# Designing a minibinder for a RelE/ParE family toxin

The target is a type II toxin-antitoxin system RelE/ParE family toxin from Nitratidesulfovibrio.

Target sequence: MSNLGTHFDPETRERLEALAKTMDKSVPWLVAEAVRRYVMDEGRVVGAIAVGLRQADAGLFTMADVVRESFSRCGVDTAQAWTTEAWSDLQKLGSRLTAENSRGLFQLVAETLEMLRAALGKSQEGRVPGTREVVMADPFCTLIYRVRGGEVQVLRIIPQRD

Starting binder: MSYLERVFTDPELRALFEAAFRFYRRRLRAYRSGKISKESVEVFLKVVQSILGDDLEEIKRALLADGDFDEEERELAREFFERVSQ

Folding the sequences together gives this model.
Amino acid sequence: MSNLGTHFDPETRERLEALAKTMDKSVPWLVAEAVRRYVMDEGRVVGAIAVGLRQADAGLFTMADVVRESFSRCGVDTAQAWTTEAWSDLQKLGSRLTAENSRGLFQLVAETLEMLRAALGKSQEGRVPGTREVVMADPFCTLIYRVRGGEVQVLRIIPQRD
Amino acid sequence: MSYLERVFTDPELRALFEAAFRFYRRRLRAYRSGKISKESVEVFLKVVQSILGDDLEEIKRALLADGDFDEEERELAREFFERVSQ
Repeated sequence: MSNLGTHFDPETRERLEALAKTMDKSVPWLVAEAVRRYVMDEGRVVGAIAVGLRQADAGLFTMADVVRESFSRCGVDTAQAWTTEAWSDLQKLGSRLTAENSRGLFQLVAETLEMLRAALGKSQEGRVPGTREVVMADPFCTLIYRVRGGEVQVLRIIPQRD
Repeated sequence: MSYLERVFTDPELRALFEAAFRFYRRRLRAYRSGKISKESVEVFLKVVQSILGDDLEEIKRALLADGDFDEEERELAREFFERVSQ
């Protein structure tokens, strides 16, 4: 802690010192608060991803018939594996939408998953090793998945908080 | 054989582009008939950009050079790549 200020580039250090004066706080206080907020926010997301990963490792997937029926009601057919928590995430997102917008969400998800399955070697490694992420907009959210046996397993869908 | 097999030496990139182009064409037609918003098309394009990353320019060049697409499909593909490139 004592040397955190000396590890910042000069511009960042100057901005920290100026902000500290304006807020009537010490630089160490500002650094501690910034780190606390970062850890809380990233810890929430990483924790959510870890839940999905643990479910996939334990084989806890929503029944394929349930998944297929729900997408079929939205005019699309898909068969990827969904952890129980990922399926709940999707249902929660859809429940916030009109029927028309919910159908649009399911269609975008199905299209996304088909494109991901077509290009398994192209996606970026995510925040948690062994997982991958793709950003979907409107609703703004991130789909967390992994690849096993040439198939996509959906681990979580994490909405962007306002 | 198919255009995509001849032009793309990476079958994964070919399959990805074929799916993206099919979905984009569907959305573009729905937008032009007033069934979906412009934002719905843009949302889809952002997903494609998130997946394609650095491979976009190679795929664009190869696809636009092929004569197997009909005129409408080639124009849609060109428009698609311009939007994803932005």

Every structure here, and every gain, loss or tie in binding, is a computational estimate rather than a measurement.

## Helix 3 and its neighbours

Step 1. Binder V43 rests against target L108, A137 and D138, while binder K46 grazes A137. How would you evaluate the effect of V43F and K46M on affinity?

Prediction: affinity decreases sharply, so the starting binder remains the incumbent, the best design so far. No reliable complex emerges. Phenylalanine may be too bulky here, though the lost lysine could also matter.

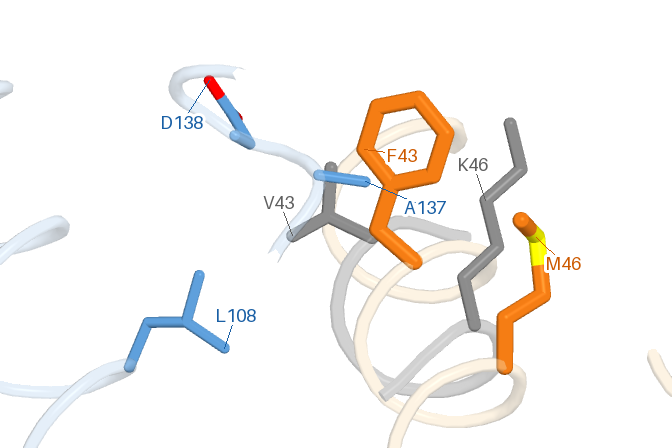
V43F and K46M near target L108, A137 and D138, with old side chains gray, new ones orange and target residues blue. Dashes in these pictures mark polar contacts in a single prediction; a bond that most other predictions lack is treated as absent in the text.

Step 2. Binder E12 touches target A119 and hydrogen-bonds to the G121 backbone; F44 lies against target E111 and M115, and V47 against L108, T112 and M136. How would you characterise the effect of E12R, F44Y and V47I?

Prediction: unfavourable, with binding much weaker. The binder shifts: R12 has no lasting partner, Y44 hydrogen-bonds to target A137 and D138, and I47 meets V134. Binder L16 and Y44 both lack the earlier contact with target M115, a loss the new bonds apparently cannot offset.

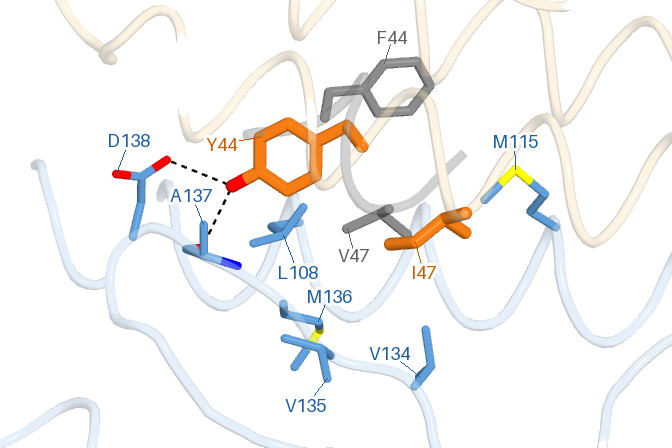
V47I and F44Y with target L108, M115 and V134 through D138.

Step 3. Binder V43 contacts target L108, A137 and D138, and S50 only brushes V134 and V135. What do V43A and S50Q do to affinity?

Prediction: they raise it, and this design becomes the incumbent. A43 keeps the contact with target A137, while Q50 lies against V135 and hydrogen-bonds to its backbone. Binder R26 also gains a salt bridge to target E111. Less bulk at 43 or longer reach at 50 could be responsible.

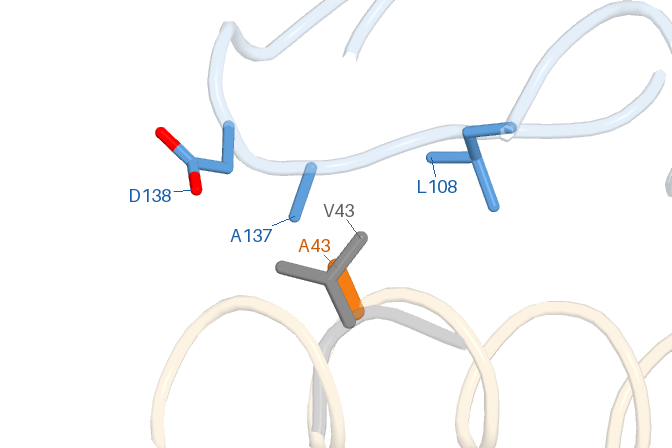
V43A beside target L108, A137 and D138.

## Around target M115

Step 4. Binder F23 covers target E111, E114 and M115, F44 now touches L108 and M115, and D55 forms a salt bridge with K122. How do F23H, F44E and D55I affect affinity?

Prediction: affinity decreases greatly, and the binder finds no dependable placement. Putting a charge against hydrophobic residues and removing a salt bridge are both plausible causes.

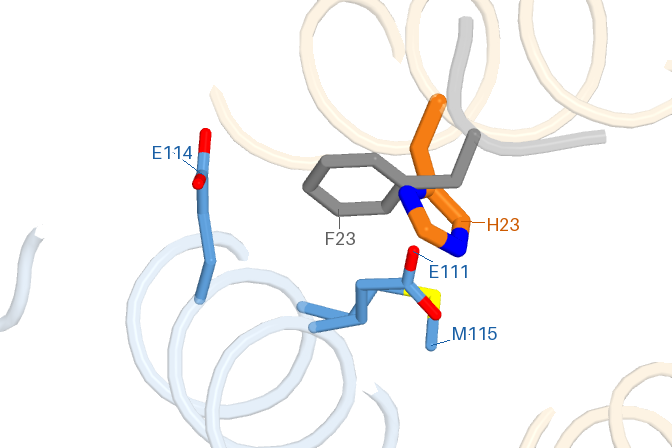
F23H, overlaid on the earlier design's pose, with target E111, E114 and M115.

Step 5. Binder R27 pairs with target E111, and F44 sits against L108 and M115. What effect do R27D and F44T have on binding?

Prediction: binding suffers badly, with no trustworthy complex to inspect. Aspartate would be expected to repel target E111, and threonine offers far less hydrophobic surface than phenylalanine.

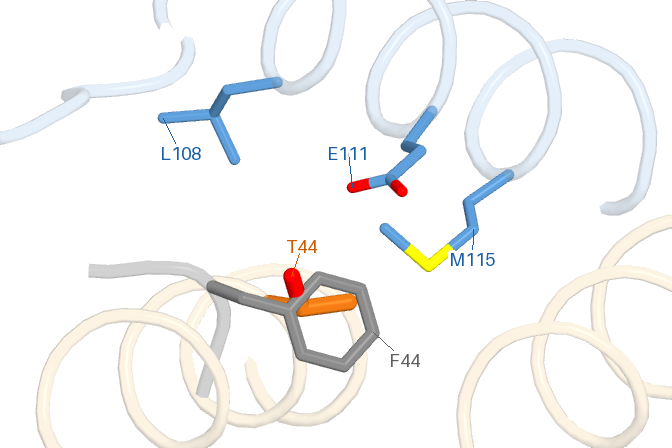
F44T, overlaid on the earlier design's pose, with target L108, E111 and M115.

Step 6. Binder A43 touches target A137, and V48 touches M115. What do A43P and V48A do to affinity?

Prediction: they reduce it substantially. P43 meets target D138 and A48 still reaches M115, but binder E12 leaves target A119 and binder L16 leaves M115. Proline lacks the backbone hydrogen-bond donor that helices use, so it may distort helix 3.

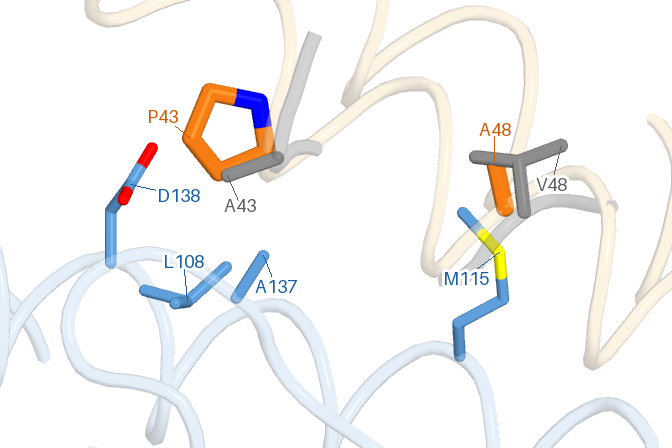
A43P and V48A with target L108, M115, A137 and D138.

Step 7. Binder V48 contacts target M115, while R78, on helix 4, has no regular target partner. How do V48A and R78E affect affinity?

Prediction: affinity increases, giving a new incumbent. Neither new residue holds a contact with the target. Binder L16 gains target A118, while F44 loses L108 and D55 loses its packing against K122. These contacts do not explain the gain, but the tolerance of A48 points to proline as the problem in step 6.

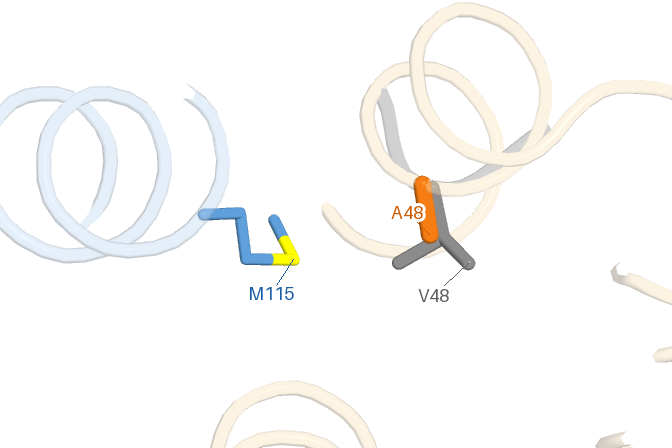
V48A beside target M115.

## Helix 2 and the acidic patch

Step 8. Binder A19 skims target E114 and M115, F23 covers E111, E114 and M115, and F81 makes no lasting target contact. How would you characterise the effect of A19V, F23N and F81V?

Prediction: favourable, with binding improved, and all three changes join the incumbent. V19 settles against target E114 and M115, N23 touches E111 and hydrogen-bonds to E114, and V81 still has no partner. Binder A20 now reaches target M115, and R27 lies against E111. Removing the ring at 23 may let helix 2 fit more closely, though no change is isolated.

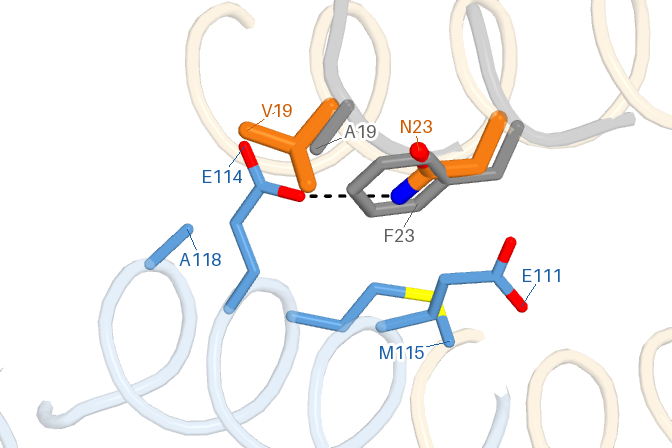
F23N and A19V with target E111, E114, M115 and A118.

Step 9. Binder N23 touches target E111 and hydrogen-bonds to E114, while D55 packs and forms a salt bridge with K122. What do N23E and D55E do to affinity?

Prediction: they reduce it steeply. E23 brings a negative charge close to target E111, and E55 only grazes K122. Repulsion and the lost salt bridge probably both contribute: keeping a charge does not guarantee keeping its geometry.

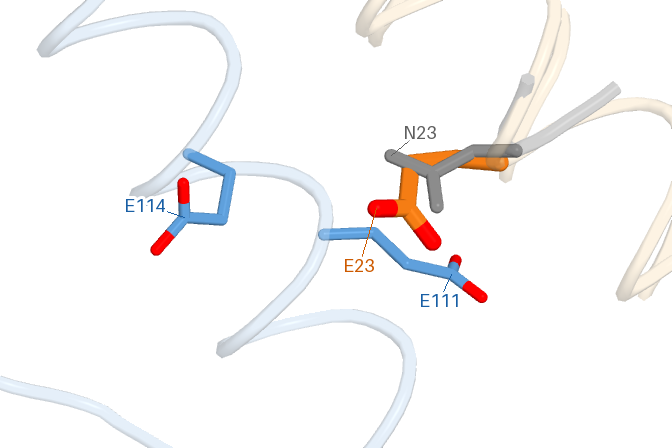
N23E beside target E111 and E114.

Step 10. Binder A20 rests on target M115, which binder A48 just brushes. How do A20G and A48D affect affinity?

Prediction: affinity decreases heavily. Both new residues only skim target M115, and binder F44 moves off it toward Q107 and L108, although binder L52 gains contact with it. Glycine may loosen helix 2, and aspartate probably suits this hydrophobic area poorly.

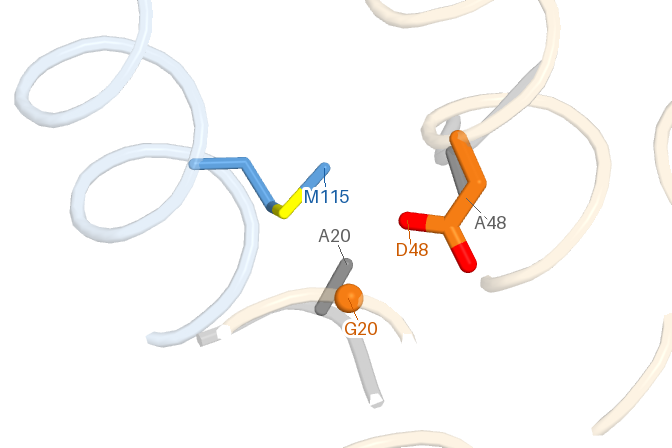
A20G and A48D around target M115.

## The target strand and the hydrophobic centre

Step 11. Binder E12 now lightly touches target A118 and G121, and Q50 lies against V135, hydrogen-bonding to its backbone. What effect do E12L and Q50F have on binding?

Prediction: binding suffers severely. L12 grazes target A118, and F50 rests on V134 without the hydrogen bond. An exposed strand backbone may be better served by a polar side chain than a large ring, though the change at 12 could share the blame.

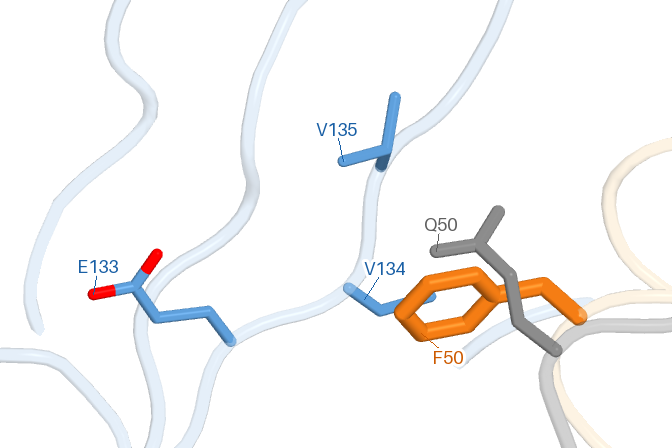
Q50F beside target E133, V134 and V135.

Step 12. Binder V19 contacts target E114 and M115, and V47 nestles against T112, V134 and M136. What do V19P and V47Q do to affinity?

Prediction: they reduce it greatly. P19 keeps only target E114, and binder L16 also loses M115. Q47 hydrogen-bonds to target T112 and touches V134, but gives up M136. A proline within a helix and an amide in a largely hydrophobic site are both likely costs.

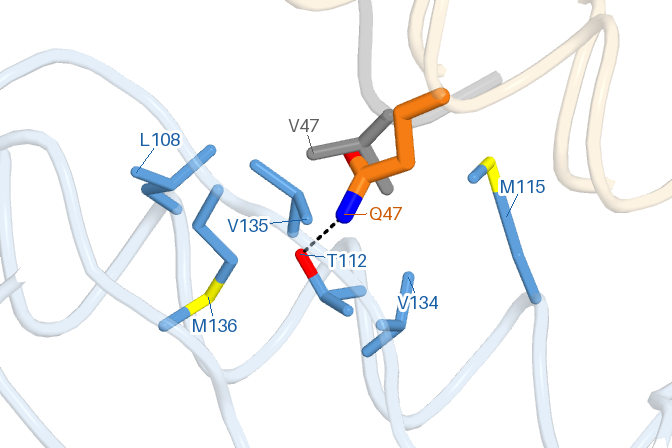
V47Q among target L108, T112, M115, V134, V135 and M136.

Step 13. Binder V19 lies on target E114 and M115, while N23 touches E111 and hydrogen-bonds to E114. How would you evaluate the effect of V19A and N23L?

Prediction: no discernible effect on affinity, so the incumbent stays. A19 only brushes target E114, while L23 packs against E111 and E114. Neither the valine nor the hydrogen bond seems essential, although leucine may be compensating for them.

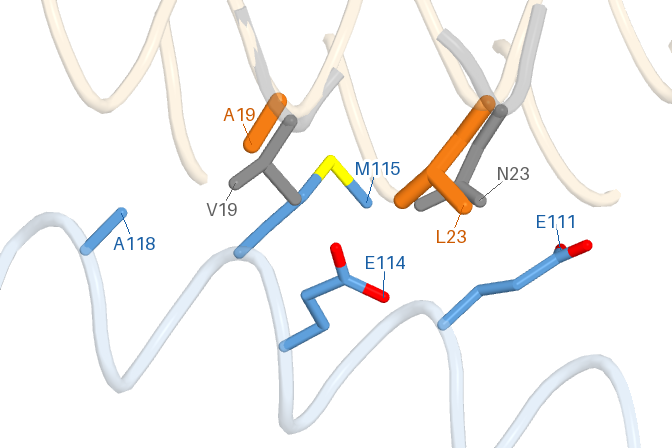
N23L and V19A with target E111, E114, M115 and A118.

Step 14. Binder V19 touches target E114 and M115, A20 touches M115, and K46 skims A137. What effect do V19T, A20R and K46L have on binding?

Prediction: binding is much weaker, and no convincing complex forms. A long, charged arginine may not fit where alanine meets target M115. However, K46 is also replaced in step 1, so its loss remains a suspect.

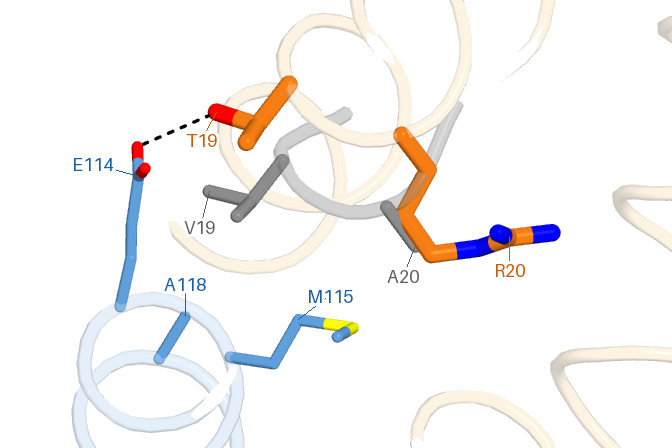
V19T and A20R near target E114, M115 and A118.

## Along the rim of the interface

Step 15. Binder A43 now just grazes target L108, A137 and D138, and Q50 contacts V135 and hydrogen-bonds to its backbone. What do A43M and Q50D do to affinity?

Prediction: they reduce it. M43 only brushes target L108, while D50 keeps the backbone bond and packs on V134. Binder E12 even gains contact with target A119 and hydrogen bonds to the L120 and G121 backbone. The contacts leave the decline unexplained; bulk at 43 or charge at 50 may be responsible.

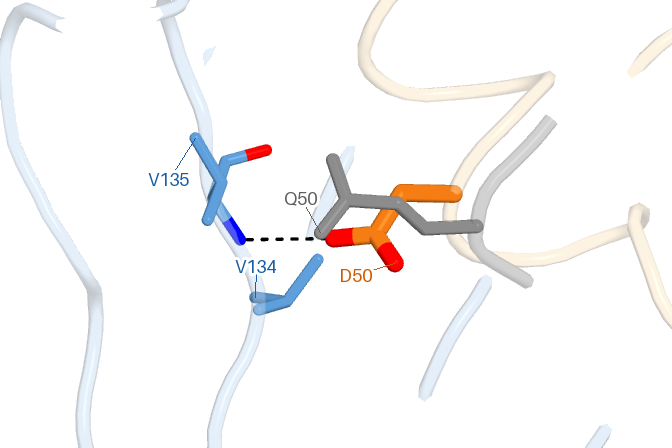
Q50D beside target V134 and V135.

Step 16. Binder N23 touches target E111 and hydrogen-bonds to E114, and Q50 bonds to the V135 backbone. How do N23Q and Q50S affect affinity?

Prediction: affinity is about the same, and the incumbent is kept. Q23 retains the E114 bond and adds one to the target E111 backbone, while S50 only skims V134 and V135. Binder E12 makes the same gains as in step 15, and F44 loses target M115. Gains and losses may cancel, so Q50 appears replaceable in this setting.

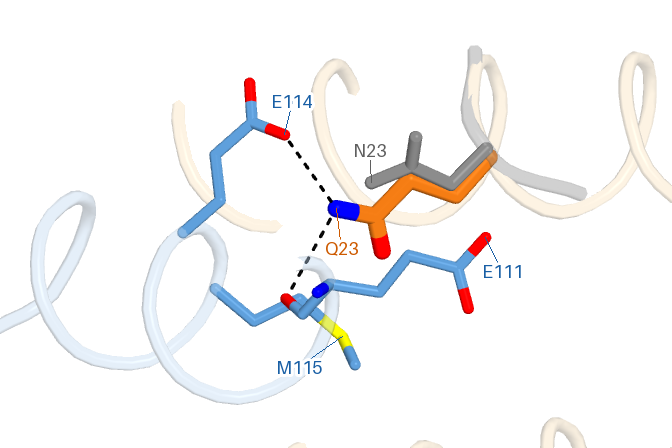
N23Q with target E111, E114 and M115.

Step 17. Binder L16 spans target M115, A118 and A119, and R26 forms a salt bridge with E111. How would you characterise the effect of L16N and R26A?

Prediction: unfavourable, with binding far weaker. N16 keeps only target A119, and A26 has no lasting contact. Hydrophobic cover and a charge pair disappear together, and either loss could account for the drop.

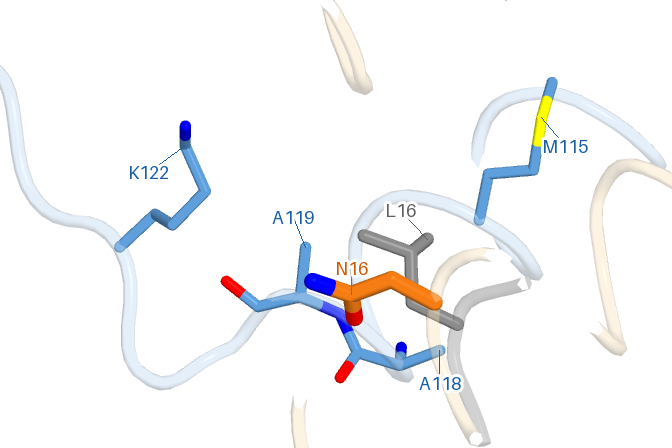
L16N near target M115, A118, A119 and K122.

## What this target wants

The best design comes from step 8 and carries A19V, F23N, V43A, V48A, S50Q, R78E and F81V. It is predicted to bind far better than the start, through a confidently modelled interface.

Final binder: MSYLERVFTDPELRALFEVAFRNYRRRLRAYRSGKISKESVEAFLKVAQQILGDDLEEIKRALLADGDFDEEERELAEEFVERVSQ

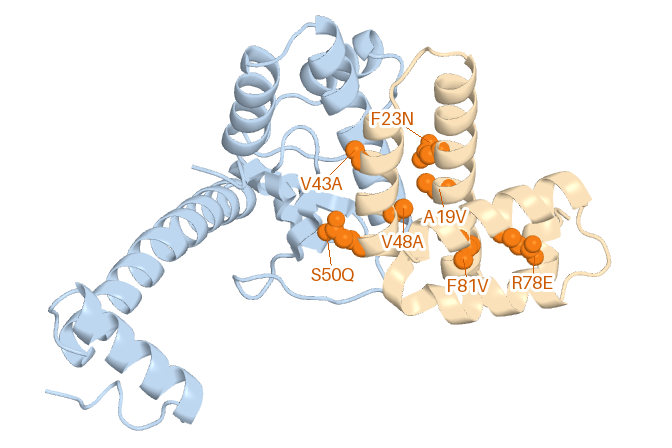
The final complex, with the target pale blue, the binder pale orange and side chains that differ from the start shown as orange spheres.

Since every step combines changes, preferences at single positions are inferences. The predictions favour hydrophobic cover around target M115 from binder L16, V19, A20, F44 and I51, with V47 against target T112, V134 and M136. Around this centre they favour complementary charges: binder R22 with target E114, R26 and R27 with E111, and D55 with K122.

The predictions accept a neutral side chain at binder position 23, whether asparagine, glutamine or leucine. They favour alanine at 43 and 48, and a neutral polar residue at 50, where glutamine can reach the target V135 backbone.

They disfavour designs with acidic residues facing target E111, polar or charged replacements at binder 16, 44, 47 or 48, bulk at 20 or 43, a large ring at 50, or proline or glycine in the contacting helices.